The starting design is a nanobody that sits against a largely helical patch of its target, a sulfurtransferase, and holds on through CDR2 and CDR3.

Target sequence: MSLIVEGREIALDKDGFLVDLSDWNEAVAEALARREELELEDEHREVLRLLREFYAEFQLSPATRPLIKYTALKLGPEKGNSMHLNRLFKGTPAKLAAKLAGLPKPSNCL

Starting nanobody: QVQLVESGGGLVQPGGSLRLSCAASGFNISYYTLTWVRQAPGKGPEWIADILGGLSKIRDDSTKGRFTISRDNAKNTLYLQMTSLKPEDTALYYCTADGLAYFSPNGGSDYRGPGTQVTVSS

Residues are numbered sequentially along each chain, without an antibody scheme. In CDR2, Asp50 forms a salt bridge with target Lys69, and the Gly54 backbone hydrogen-bonds to target Glu57. Leu52 and Leu55 of that loop together cover target Phe58, Tyr70, Leu73 and Lys74. In CDR3, Asp98 pairs with target Arg65, and Leu100 rests among target Phe54, Phe58 and Pro66. All structures and binding changes here come from a computational model, and none is measured.

The first design is Asp50Ser + Gly108Leu. In the parent, the best design so far, Asp50 pairs with target Lys69 and Gly108 grazes target Arg65. Predicted affinity falls sharply, and no reliable binding pose emerges. Losing the salt bridge is a likely cause, though the bulk of leucine may contribute.

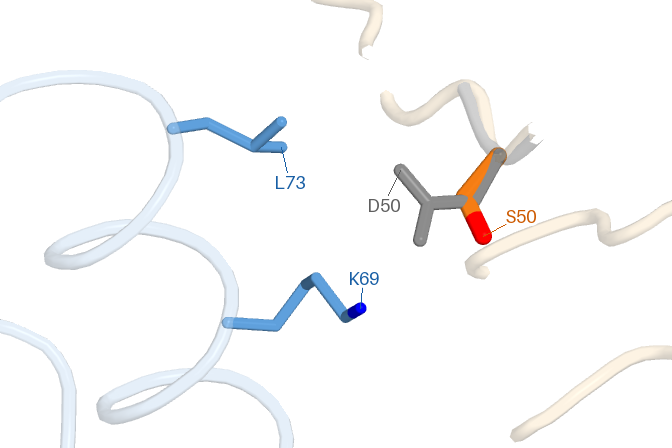
Asp50Ser laid onto the parent's pose, with the old side chain gray, the new one orange, and target Lys69 and Leu73 blue. Throughout, dashed lines are the polar contacts of just the one model drawn; only those that persist from model to model count as bonds in the text.

Ser30Gln + Leu55Ile alters a CDR1 serine that skims target Phe58 and the leucine lying against target Tyr70, Leu73 and Lys74. This is a poorer predicted binder. Its placement is uncertain, and the pair alone cannot show which change is responsible.

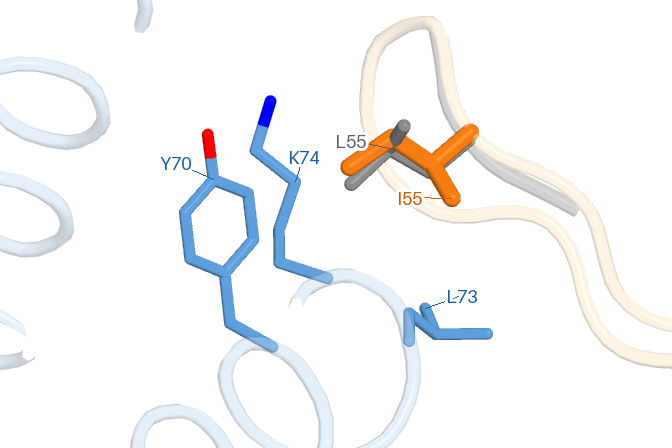
Leu55Ile beside target Tyr70, Leu73 and Lys74.

Tyr31Phe removes the hydroxyl from a CDR1 ring in light contact with target Phe58 and Leu60. Predicted affinity is about the same, so the parent stays. Phenylalanine keeps both light contacts, suggesting that the hydroxyl adds little.

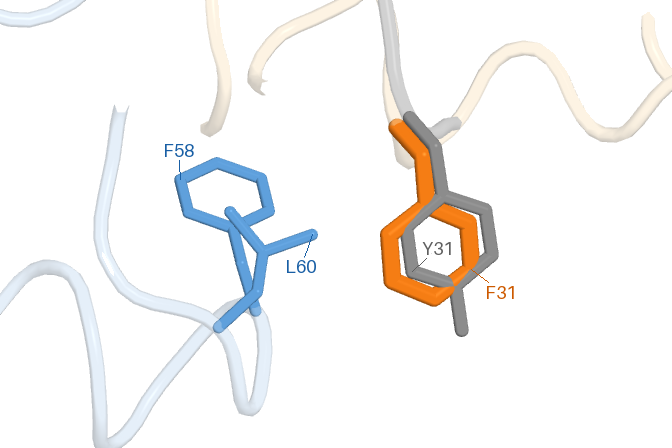
Tyr31Phe near target Phe58 and Leu60.

Asp50Pro + Tyr102Ala replaces the partner of target Lys69 and a CDR3 tyrosine that brushes target Ala63 and Asn108. The pair is expected to reduce affinity greatly. The model cannot place this design with confidence. Proline, like serine, cannot supply the salt bridge, although the missing tyrosine ring may also matter.

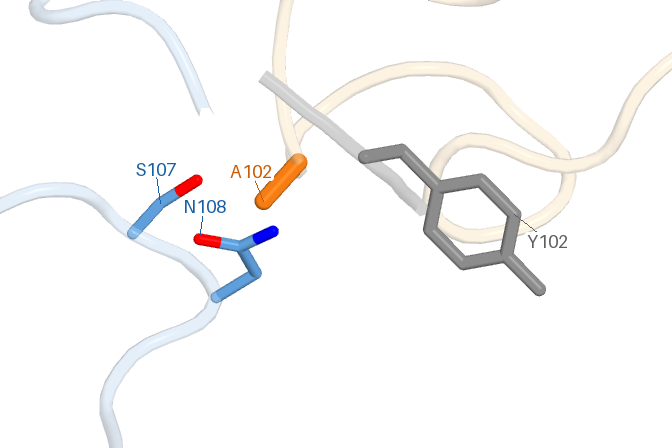
Tyr102Ala laid onto the parent's pose, with target Ser107 and Asn108.

Leu55Ile now comes alone, at the leucine covering target Tyr70, Leu73 and Lys74. Predicted affinity falls, and the pose is again uncertain. Isoleucine is similarly hydrophobic but branches closer to the backbone, so shape probably matters here. This change could also account for the loss when it accompanies Ser30Gln.

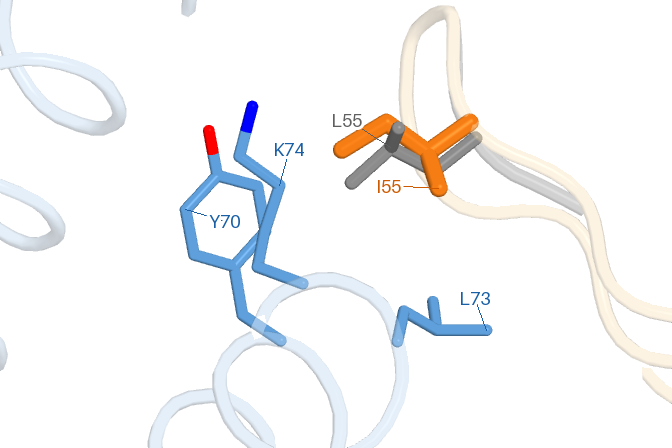
The single change Leu55Ile, with target Tyr70, Leu73 and Lys74.

Lys57Ser shortens a CDR2 lysine that only just reaches target Leu73 and Pro77. The design is a far better predicted binder and becomes the parent. Ser57 hydrogen-bonds to target Lys69, and binder Leu52 now packs against that lysine too. A small polar group plausibly gives the target's lysine both room and a partner, while removing a nearby positive charge.

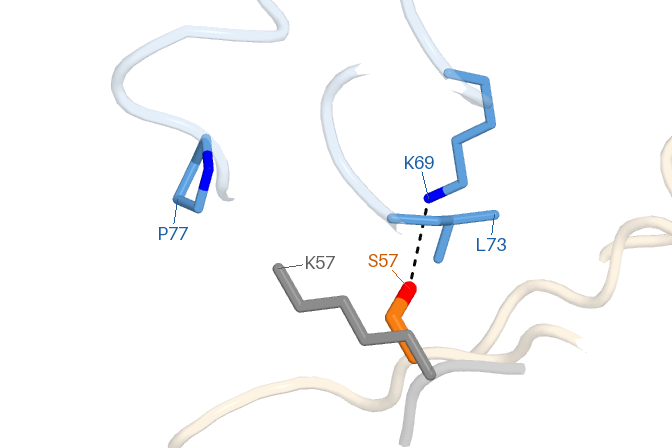
Lys57Ser among target Lys69, Leu73 and Pro77.

Asp50Gly + Asp98Glu changes two acidic residues. Asp50 bridges to target Lys69, while Asp98 has only slight contact with target Arg65 in this parent. Predicted affinity drops steeply, with no dependable pose. Glutamate preserves a charge and glycine removes one, so suspicion falls mainly on position 50.

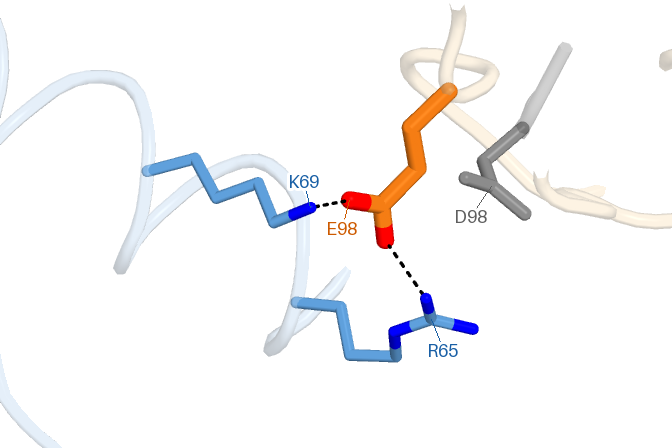
Asp98Glu with target Arg65 and Lys69.

Ser30Arg + Gly99Ser enlarges two residues that lightly touch the target, at Phe58 and Pro66 respectively. Predicted affinity rises, and both changes are carried forward. Arg30 hydrogen-bonds to the backbone of target Glu57, while Ser99 still only grazes the proline. The long reach of arginine offers the more visible explanation, but neither change is tested alone.

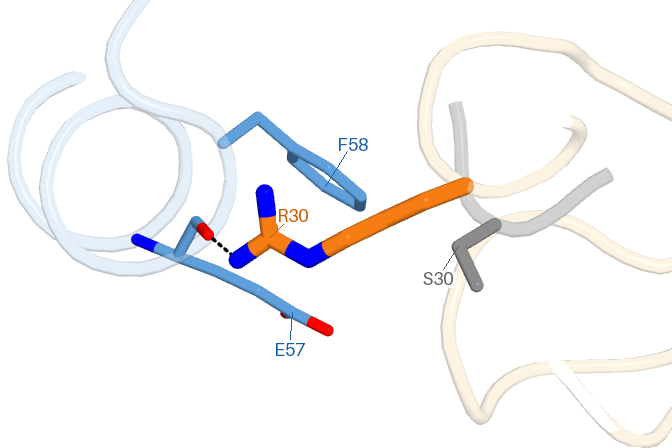
Ser30Arg beside target Glu57 and Phe58.

Tyr32Val + Ala101Gly trims a CDR1 tyrosine with no lasting target contact and a CDR3 alanine that skims target Leu60, Ala63, Ser107 and Leu110. The result is a much poorer predicted binder, with no settled placement. The tyrosine may support the binder's loops, or glycine may loosen CDR3, but the contacts do not decide this.

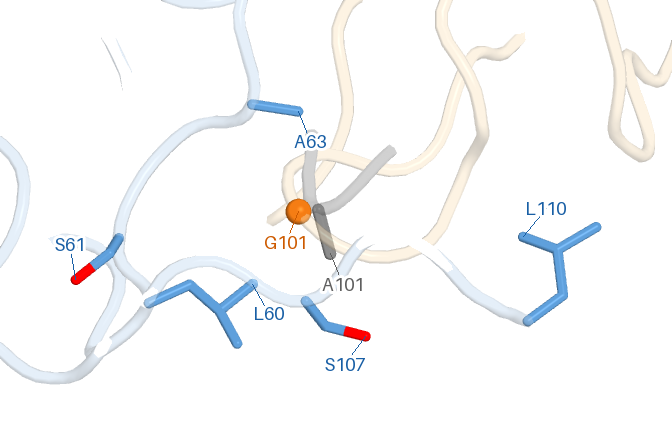
Ala101Gly among target Leu60, Ser61, Ala63, Ser107 and Leu110.

Leu100Pro replaces the leucine that nestles against target Phe54, Phe58 and Pro66 and shares a backbone hydrogen bond with target Ala63. Predicted affinity falls a long way, and no convincing pose remains. Proline lacks both leucine's reach and a backbone NH, so it could disrupt packing and hydrogen bonding at once.

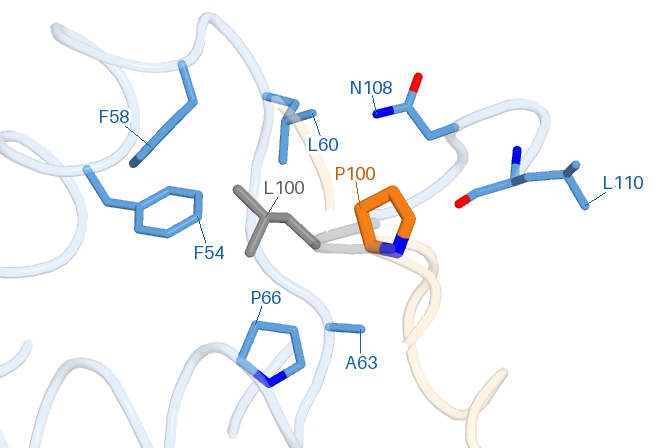
Leu100Pro with surrounding target residues, including Phe54, Phe58, Ala63 and Pro66.

Ser99Ile + Gly108Asp alters two small CDR3 residues in marginal contact with target Pro66 and Arg65, respectively. It is expected to reduce affinity severely. Ile99 still only brushes the proline, Asp108 makes no steady contact, and binder Asp50 gains packing against target Lys69. These contacts do not explain so large a loss; strain within the loop is one possibility.

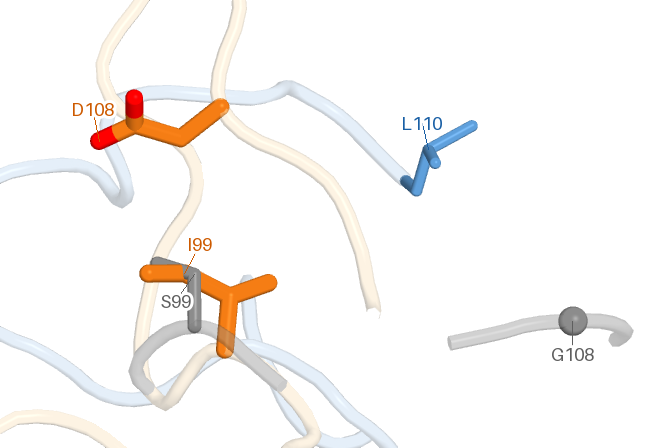
Ser99Ile + Gly108Asp, shown with target Leu110.

Arg30Lys + Leu55His exchanges the arginine bonded to the backbone of target Glu57 and the leucine on target Tyr70, Leu73 and Lys74. This is a far poorer predicted binder. Lys30 merely grazes target Glu57 and Phe58, and His55 keeps its other packing but loses target Tyr70. Either loss could matter, since lysine retains the charge without the hydrogen bond and histidine is flatter and more polar than leucine.

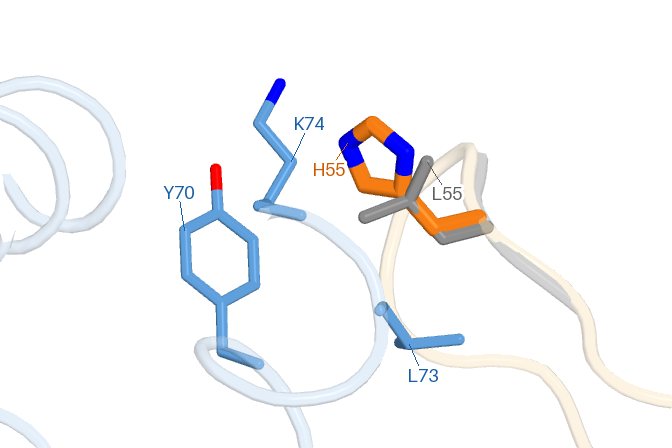
Leu55His against target Tyr70, Leu73 and Lys74.

Asp98Glu + Phe103Pro changes the aspartate that now forms a salt bridge with target Arg65 and a phenylalanine that skims target Ala63 and Arg65. The pair is expected to enhance affinity, and this design becomes the parent. Glu98 keeps the bridge and also packs along the arginine, while Pro103 settles against target Asn108. Binder Tyr31 loses packing on target Phe58. The longer acid and a stiffer loop may both help, though their shares are unknown.

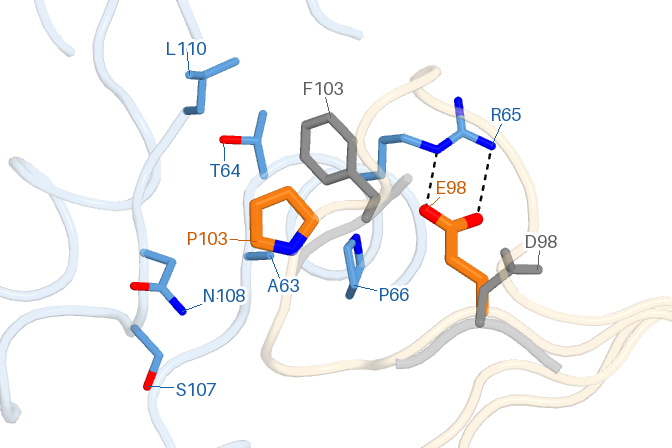
Asp98Glu + Phe103Pro with nearby target residues, including Ala63, Arg65 and Asn108.

Gly54His adds a side chain where CDR2 now touches target Glu57 only lightly. Predicted affinity hardly moves, and the parent is kept. Histidine makes the same slight contact, so the position seems to have spare room but little to gain from this ring.

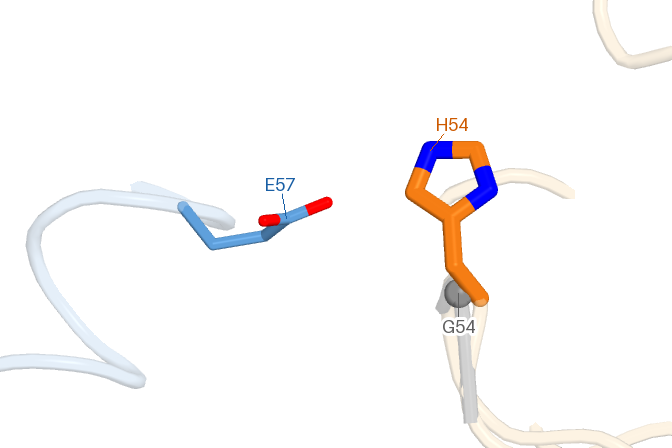
Gly54His next to target Glu57.

Tyr102Arg replaces a ring that rests on target Ser107 in this parent. The design is about as good a predicted binder, and the change is not retained. Arginine only brushes target Ala63 and Asn108, which suggests that the ring's packing is dispensable.

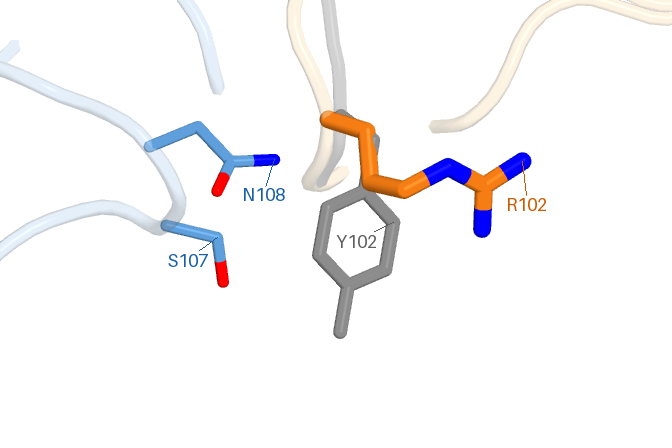
Tyr102Arg near target Ser107 and Asn108.

Ser57Phe + Ser99Thr alters the serine hydrogen-bonded to target Lys69 and the serine grazing target Pro66. Predicted affinity falls sharply. Phe57 trades the hydrogen bond for packing on target Leu73, Thr99 keeps the light contact, and binder Arg59 comes close to the like charge of target Lys69. Poorer surroundings for that lysine are a plausible cause, although branching at position 99 may add to the cost.

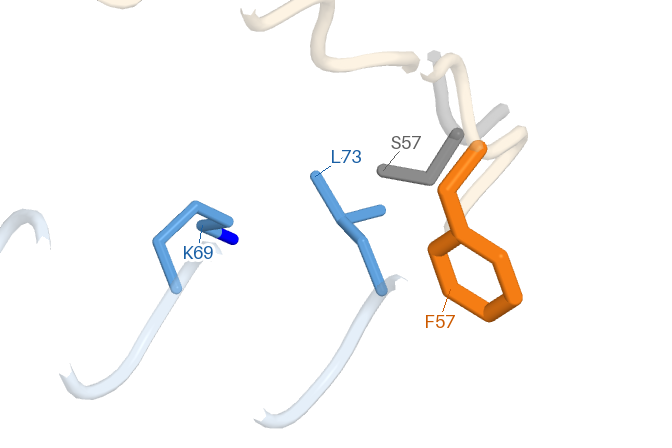
Ser57Phe with target Lys69 and Leu73.

The best design overall carries Ser30Arg + Lys57Ser + Asp98Glu + Gly99Ser + Phe103Pro. It is a far better predicted binder than the start, and its interface is modelled with confidence.

Final nanobody: QVQLVESGGGLVQPGGSLRLSCAASGFNIRYYTLTWVRQAPGKGPEWIADILGGLSSIRDDSTKGRFTISRDNAKNTLYLQMTSLKPEDTALYYCTAESLAYPSPNGGSDYRGPGTQVTVSS

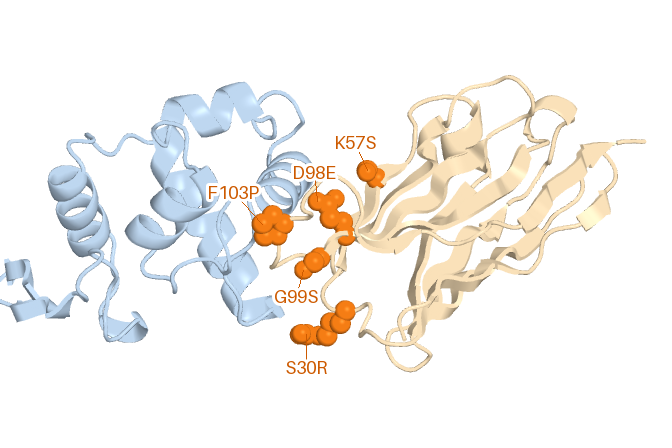
The whole final complex, with the target pale blue, the binder pale orange and the side chains that differ from the start as orange spheres.

Against this target, the predictions favor a binder that gives partners to two positive charges. Target Lys69 is best served by aspartate at binder position 50 and a small hydrogen-bonding serine at 57, the only change that raises predicted affinity when tested alone. Target Arg65 takes an acid at binder position 98. Binder leucines 52, 55 and 100 supply the main hydrophobic packing, with Leu100 also bonding to the target backbone. Two further binder features are favored as pairs: Arg30, reaching the backbone of target Glu57, with Ser99, and Pro103, against target Asn108, with Glu98.

The predictions disfavor isoleucine at binder position 55, lysine at 57 and proline at 100. Combined changes also warn, less directly, against losing Asp50, trimming Tyr32 and Ala101 together, and placing histidine at 55, phenylalanine at 57 or a branched side chain at 99. Binder positions 31, 54 and 102 each tolerate the single change tried there, with no predicted gain.